# Nanobody substitutions at the interface with a universal stress protein

Target, universal stress protein: MYKKIIVPVDLSATDKGEKILEKAKALLDPDGEIVLINVVEELPGYMAIDLPVDLIENAIKDAKAKLSDLKTKAGFKGSQEIRSGAPAREIIAAAEEHKADLIIIASHTPDFSNYFIGATADRVVRHAKCSVLVDR

Starting nanobody binder, numbered sequentially along the chain: QVKLQESGGGLVQPGGSLRLSCASSVPLSKFVLVGWYRQAPGKQRELVAGIIGHTLPLYADSVKGRFTISRDDAKNTVFLQMNSLTTEDTAVYYCNAATPRNRRRVDYWGQGTQVTVSS

In silico complex, binder last:
């Protein structure tokens, strides 16, 4: 199975994160670890002019709490982290930094329609140096 | 042209719930910020909730724990679930989306939807 799995999650849709995490656990070696990540896109200052710094800091704190809750609920060996930057780039960087052998990412799948791959998943599949599982 | 259209407003009793929707004429991926603002009579427009990129929700202190923002990229729609409403939540609610253009912030606004919380 896999020894180090990167699981990026969308905290605005935690139900999907829970399902992907269950799949990651099923693919994990007994001694394996999961790195649960959330990527916060960086904003230039002119984009964040009406976003008070304390509001953004509180949002990041809440994101850390949600990741910790997901880890506790799912029960896996590993870590969680918040990263800042472009989503696909940060996911690939996390995989390299952690020497991961799998990235599991969600695709965007509307009800009753054919599957399509989102921009983040597409870029990760094209550029990652390890195996990528696109969960449909 | 980018068009944002709100729906879901109305009259509700205190303690009740409403779900606001904001439909975009273009994919939500065109925006780096989406969110909801509100303006009560005699007050300035204030941020209620937003999403930075696709992944980081944020909330004004006054609504935290009661309101939930979400987005559905397949439907080009942003939602605001409002629970445990009080009379202080009475306002016109505006959908907002923002994107960079030539190193400036460009904002798009809906026309607003009225939310009235009254006994």
């Amino acid at each position: 199975m896999y020894k180090k799995i990167i699981v990026p999650v969308d905290l605005s849709a935690t139900d999907k994160g829970e399902k992907i995490l269950e799949k990651a656990k099923a693919l994990l070696d007994p001694d394996g670890e999961i790195v649960l990540i959330n990527v916060v896109e960086e904003l230039p200052g002119y984009m964040a002019i009406d976003l008070p710094v304390d509001l953004i800091e509180n949002a990041i704190k809440d994101a850390k709490a949600k990741l910790s809750d997901l880890k506790t609920k799912a029960g896996f060996k590993g870590s969680q982290e918040i990263r800042s930057g472009a989503p696909a780039r940060e996911i690939i960087a996390a995989a390299e930094e952690h020497k991961a052998d799998l990235i599991i990412i969600a695709s965007h799948t509307p009800d009753f329609s054919n599957y399509f791959i989102g921009a983040t998943a597409d870029r990760v599949v094209r550029h990652a140096k390890c195996s990528v599982l696109v969960d449909r | 042209q980018v068009k944002l259209q709100e729906s879901g407003g109305g009259l509700v009793q205190p303690g009740g719930s409403l779900r606001l929707s904001c439909a975009s004429s273009v994919p939500l991926s065109k925006f780096v910020l989406v969110g909801w603002y509100r303006q009560a009579p005699g007050k300035q427009r204030e941020l209620v909730a937003g999403i930075i990129g696709h992944t980081l929700p944020l909330y004004a202190d006054s609504v935290k724990g009661r309101f939930t923002i979400s987005r559905d990229d397949a439907k080009n729609t942003v939602f605001l679930q409002m629970n445990s409403l009080t009379t202080e939540d009475t306002a016109v609610y505006y959908c907002n989306a923002a994107t960079p253009r030539n190193r400036r912030r460009v904002d798009y606004w809906g026309q607003g939807t009225q939310v009235t919380v009254s006994s």

All structures and binding effects were computed, and none was tested experimentally.

## CDR2 and CDR1 around target V40 and L43

The first step made the substitution L56I in the binder's CDR2, where leucine lay against target V40, A59 and I60. Binding was expected to decrease relative to the template (the best design so far, here the starting one), which was retained. Isoleucine kept these partners and reached target A63, but binder I52 and A74 lost contacts. Branching near the backbone may have fitted this hydrophobic patch less well.

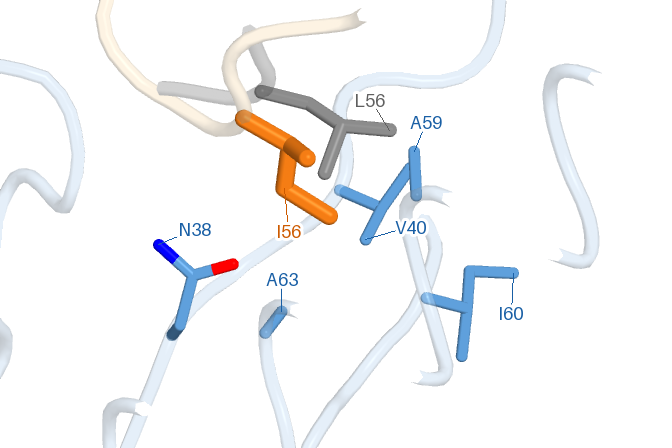
L56I with target N38, V40, A59, I60 and A63, showing the old side chain in gray, the new one in orange and target residues in blue. Each close-up shows one of several predicted models, with close polar atoms joined by dashes; the text follows the consensus of the predictions, so the two can differ.

The next step combined L33M, G53N and A98G. L33 in CDR1 contacted target L43, M47 and L51, while G53 (CDR2) and A98 (CDR3) grazed target E41 and M47, respectively. Together, the substitutions would probably compromise binding. M33 kept the same partners and N53 hydrogen-bonded to the E41 backbone, but binder V32 and I52 lost hydrophobic contacts, a possible cost that could not be assigned to one substitution.

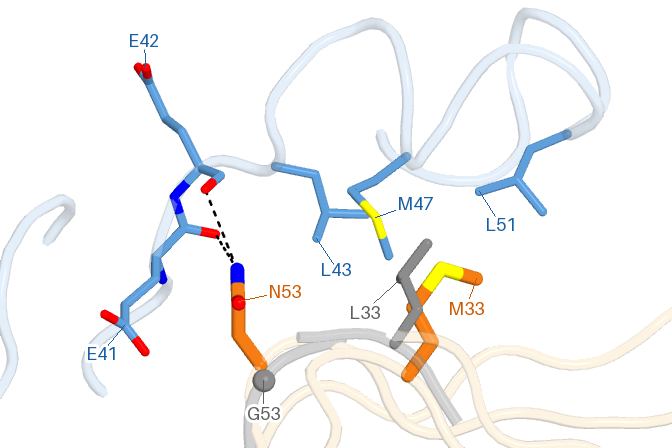
L33M and G53N with target E41, E42, L43, M47 and L51.

I52L altered a CDR2 residue resting on target L43 and L51. The variant was predicted to perform like the template, which stayed in place. Leucine retained only L43, and binder L33 lost its hydrophobic contacts as well, so the contacts did not explain the level result.

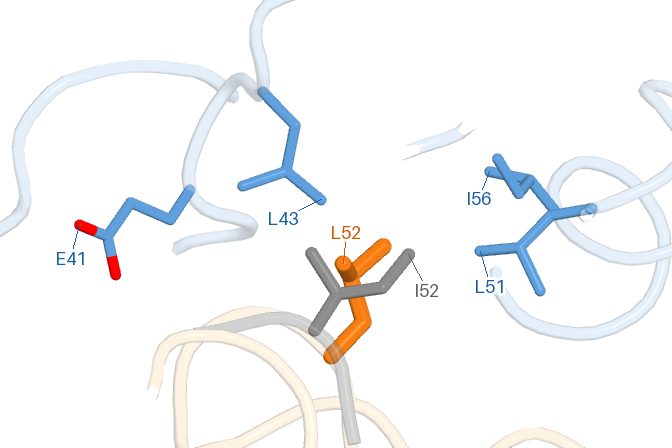
I52L with target E41, L43, L51 and I56.

I52P, G53L and L56Y together replaced CDR2 residues that met target L43 and L51, E41, and the V40/A59/I60 patch, respectively. Predicted affinity fell far below that of the template. The complex could not be modeled reliably, leaving no contacts to interpret. A proline and two larger side chains may have been more than this short segment could accommodate.

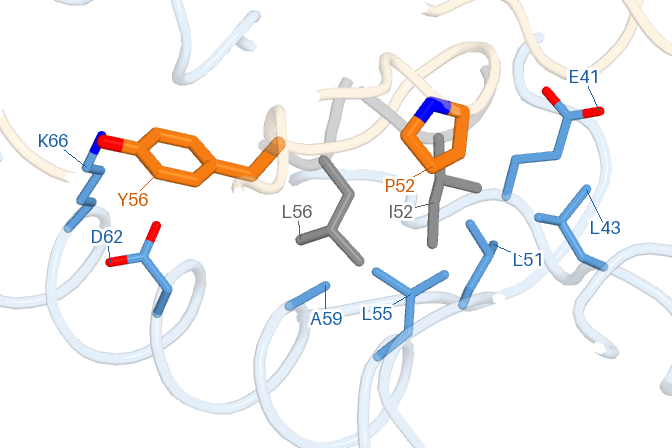
L56Y and I52P with target E41, L43, L51, L55, A59, D62 and K66.

## CDR2 beside target E41, and the neighboring loops

H54R replaced a CDR2 histidine that only brushed target D10, S12 and E41. Modeled binding was enhanced, and the variant became the template. Arginine formed a salt bridge with E41 and lay against target F116, while binder G53 gained a backbone-to-backbone hydrogen bond with E41. Binder I51 and I52 also picked up target S12 and I56. A long, positive side chain probably suited this acidic site and helped seat the loop.

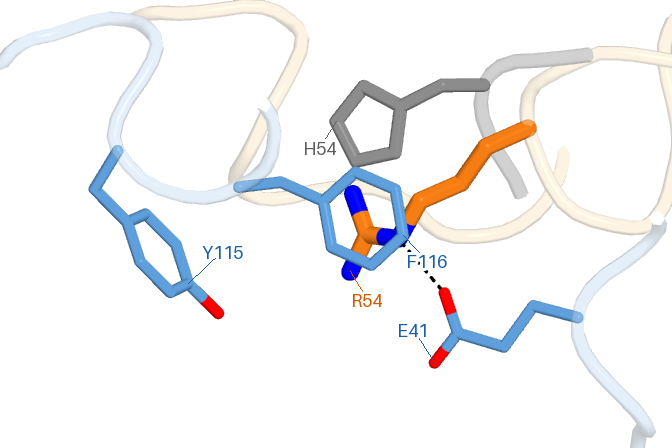
H54R with target E41, Y115 and F116.

S29Y, R54N and P100K followed. S29 in CDR1 grazed target S113, R54 engaged E41 and F116, and P100 in CDR3 sat against Y46 and M47. The predicted effect was impaired binding. Y29 reached target H108 and K100 added P44, but N54 only skimmed D10 and S12, and binder V32 and L33 left target L43. Losing the salt bridge was a plausible, though not isolated, cause.

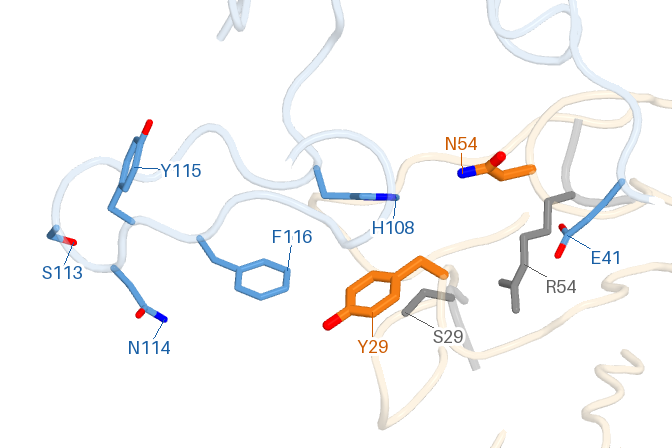
R54N and S29Y with target E41, H108, S113, N114, Y115 and F116.

The next step introduced G53K, R104F and R105K. G53 made the backbone bond with target E41. In CDR3, R104 was marginal to target Y46, whereas R105 contacted Y46 and M47, hydrogen-bonded to the M47 backbone and formed a salt bridge with D50. Binding was expected to decrease relative to the template. K53 and K105 paired with E41 and D50, and F104 remained peripheral, but the pose shifted and both bonds to the target backbone disappeared. Charge pairing apparently did not compensate.

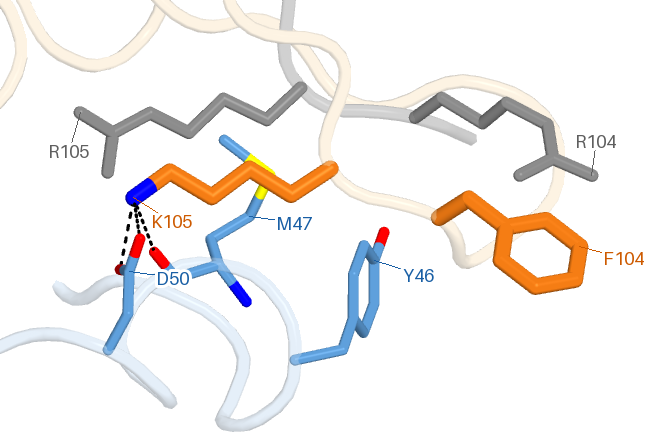
R105K and R104F with target Y46, M47 and D50.

T55S shortened a CDR2 residue that touched target D10 and hydrogen-bonded to N38 and the V39 backbone. This change would probably compromise binding. Serine kept only the V39 bond, binder G53 lost its bond to target E41, and R54 switched its salt bridge from E41 to D10. Since both side chains carry a hydroxyl, threonine's methyl group likely helped hold the loop in position.

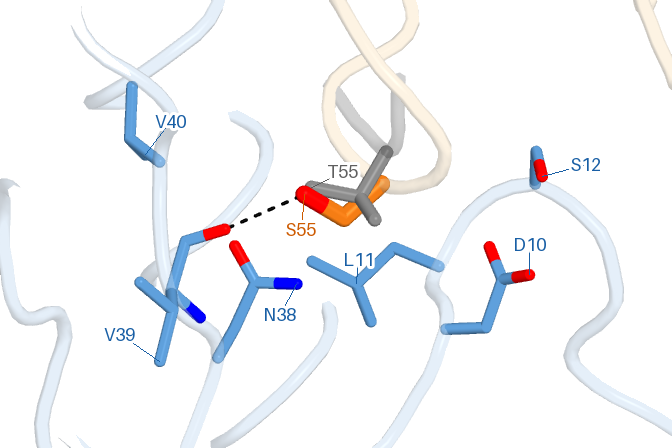
T55S with target D10, L11, S12, N38, V39 and V40.

G53V, R103P and R105P replaced the glycine bonded to target E41, a CDR3 arginine lying against Y46, and the arginine engaging Y46, M47 and D50. The variant was predicted to underperform the template by a wide margin. V53 met target V40 and L43, P103 grazed A48, and P105 touched I49. The original contacts were gone, as were those of binder L33 with L43 and M47. The prolines may have reshaped CDR3, although V53 could also have contributed.

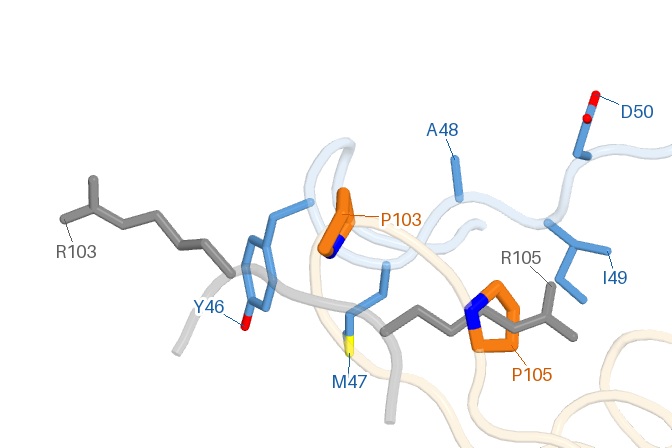
R105P and R103P with target Y46, M47, A48, I49 and D50.

S29A, G53T and L58I were then combined. S29 was at the edge of target S113, G53 bonded to E41, and L58 in CDR2 lightly touched L55 and A59. Predicted affinity decreased relative to the template. A29 grazed target H108, I58 settled against L51 and L55, and T53 contacted E41 and L43 while bonding to the E41 backbone. Binder V32 and T55 lost contacts, however, suggesting that the added bulk disturbed the surrounding fit.

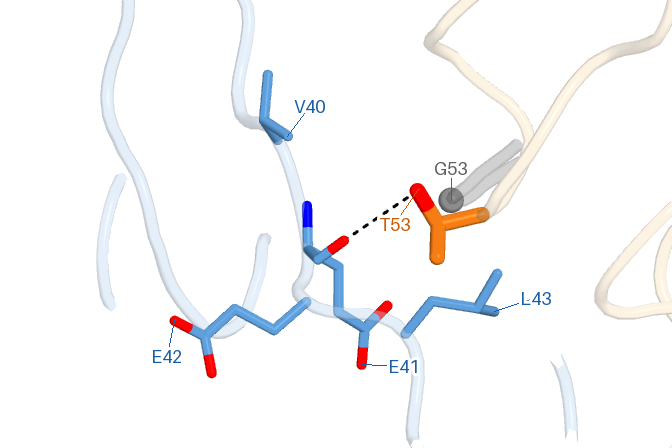
G53T with target V40, E41, E42 and L43.

G53D, R54N and R103K changed both CDR2 residues bonded to target E41, along with the arginine beside Y46. Modeled binding was greatly diminished. K103 still met Y46 and N54 made a backbone hydrogen bond to target S12, but the salt bridge was gone and D53 sat close to E41. Exchanging attraction for repulsion at this glutamate probably accounted for much of the loss.

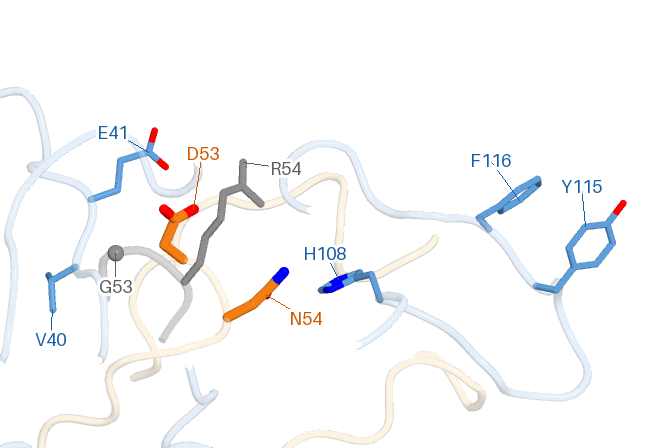
R54N and G53D with target V40, E41, H108, Y115 and F116.

I51V, G53A and P57S all lay in CDR2, where I51 contacted target S12, G53 bonded to E41, and P57 rested on L11 and S12. The prediction was for impaired binding, so the H54R design remained the template. V51 had no consistent partner, A53 and S57 only brushed target E41 and A59, and binder R54 lost its salt bridge. The loop appeared to have loosened along its length.

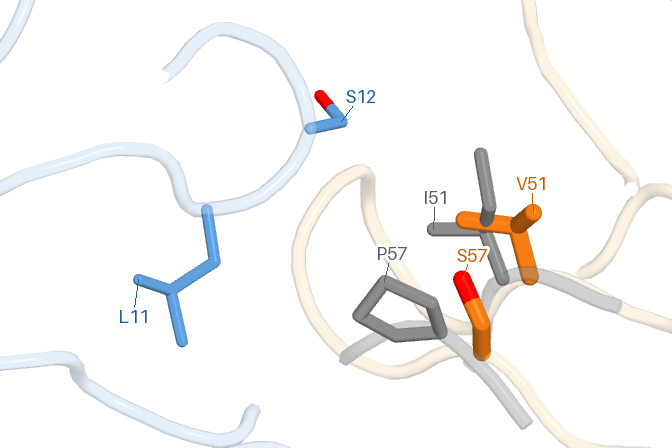
P57S and I51V with target L11 and S12.

## The three CDRs along target E41 to M47

V32P, L33I and R103G replaced two CDR1 residues that both contacted target L43 and M47, and the CDR3 arginine against Y46. Binding was expected to increase relative to the template, and all three substitutions were carried forward. I33 kept both partners, P32 kept L43, and G103 scarcely reached Y46. Binder R54 lay more closely against target E41, while R105 left Y46. These contacts did not clearly explain the gain. A stiffer CDR1 was one possibility, but no substitution was isolated.

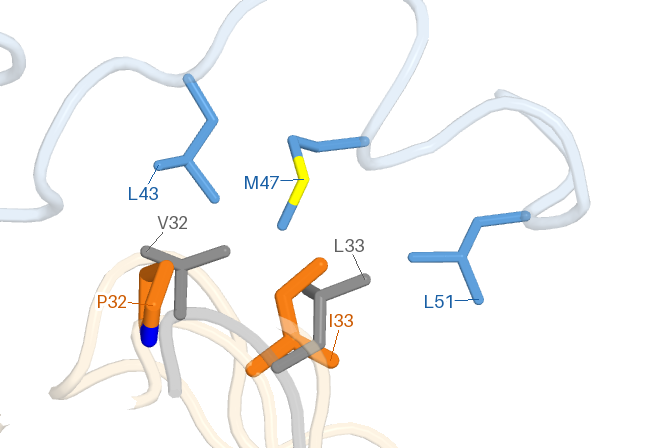
L33I and V32P with target L43, M47 and L51.

P100I replaced the CDR3 proline lying against target Y46 and M47. It would probably compromise binding. Isoleucine kept M47 but exchanged Y46 for P44, although binder G103 and R105 gained contacts with Y46. The proline ring may have been better at fitting against tyrosine or at holding the loop's shape.

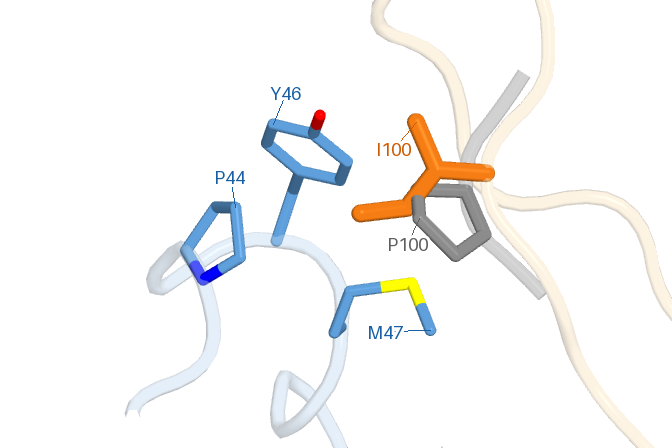
P100I with target P44, Y46 and M47.

G53A alone added a methyl group to the residue whose backbone bonded to target E41. The variant was predicted to underperform the template severely. Alanine touched E41 without that bond. Binder R54 and T55 also lost hydrogen bonds to target S12 and N38, and binder L56 left target I60. The site probably required glycine's small size or backbone freedom, consistent with the lower predictions for every variant that replaced it.

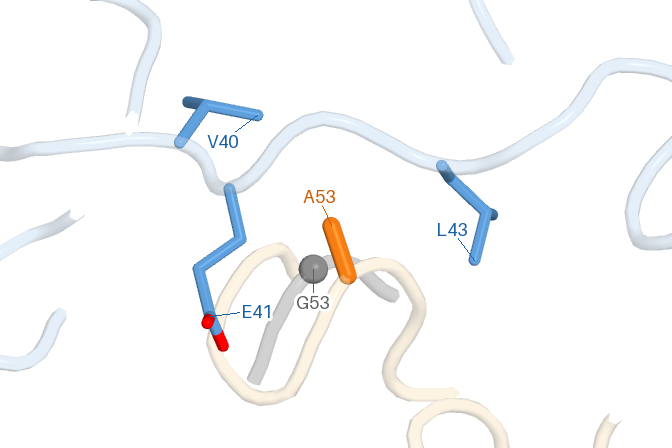
G53A with target V40, E41 and L43.

I33F placed an aromatic ring where isoleucine met target L43 and M47. Predicted affinity dropped far below that of the template. Phenylalanine contacted target L51 instead, the pose shifted, binder G53 lost its bond to E41, and binder D61 approached the like-charged target D54. The ring was probably too bulky to occupy isoleucine's place.

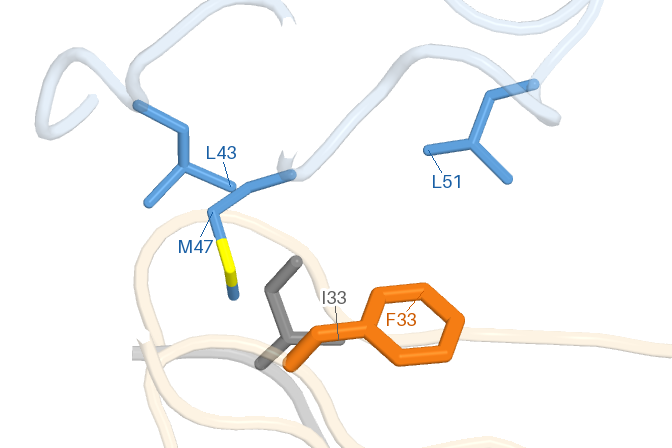
I33F with target L43, M47 and L51.

G103T added a side chain at a CDR3 position that only skimmed target Y46. Modeled binding was preserved, and the template was unchanged. Threonine made similarly faint contact, suggesting that this position did not depend on glycine.

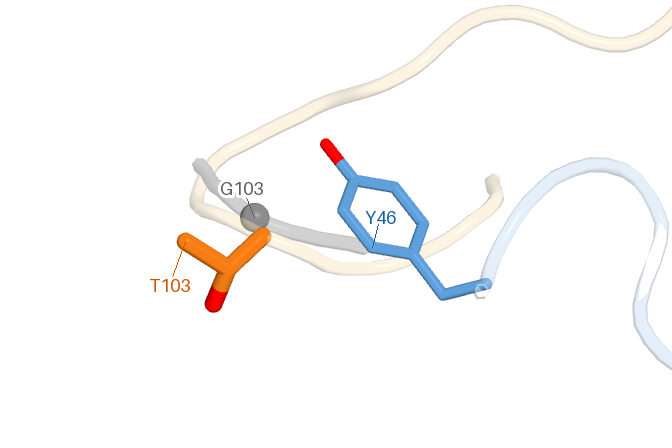
G103T with target Y46.

R104V removed a positive charge from another CDR3 residue on the fringe of target Y46. The prediction was essentially no change in binding, and the template was kept. Valine likewise only grazed Y46, so the arginine had probably contributed little.

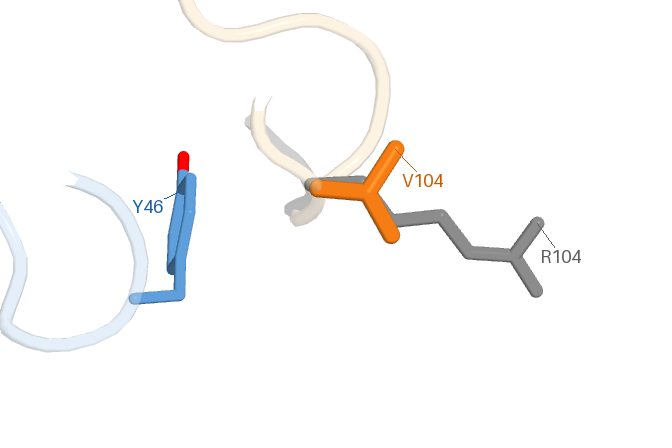
R104V with target Y46.

## The resulting interface

The best design carried V32P, L33I, H54R and R103G. It had a confidently modeled interface and was predicted to bind far better than the starting nanobody.

Its sequence was: QVKLQESGGGLVQPGGSLRLSCASSVPLSKFPIVGWYRQAPGKQRELVAGIIGRTLPLYADSVKGRFTISRDDAKNTVFLQMNSLTTEDTAVYYCNAATPRNGRRVDYWGQGTQVTVSS

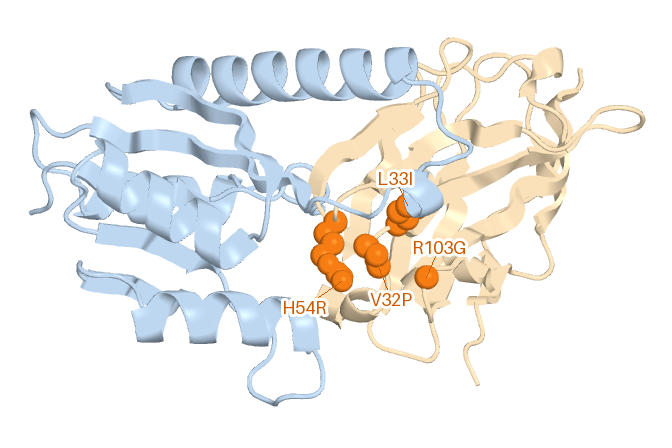
The final complex, with the target in pale blue, the binder in pale orange and side chains that differ from the start as orange spheres.

The predictions favored a closely seated CDR2 against the target's V39–E41 strand. This called for glycine at binder position 53, arginine at 54 to pair with target E41, and threonine at 55 to hydrogen-bond with N38 and V39. Leucine was preferred to isoleucine at binder position 56, against target V40, A59 and I60, while 52 accepted either. Binder I51 and P57 covered target L11 and S12, with framework S70, R71 and F79 adding contacts around S12 and T14.

The hydrophobic surface formed by target L43, Y46 and M47 favored compact nonpolar partners: binder P32 and I33, supported only in combination with R103G, and P100. Binder R105 bonded to the M47 backbone and appeared worth keeping, although it was never changed alone. Positions 103 and 104 tolerated substitution.

The predictions argued against any side chain at binder position 53, an aromatic ring at 33 and serine at 55. On evidence from combined substitutions, they also disfavored negative charge beside target E41 and prolines at binder positions 103 and 105. New local contacts were generally of little benefit when the CDR2 hydrogen bonds or the packing against target L43 and M47 were disturbed.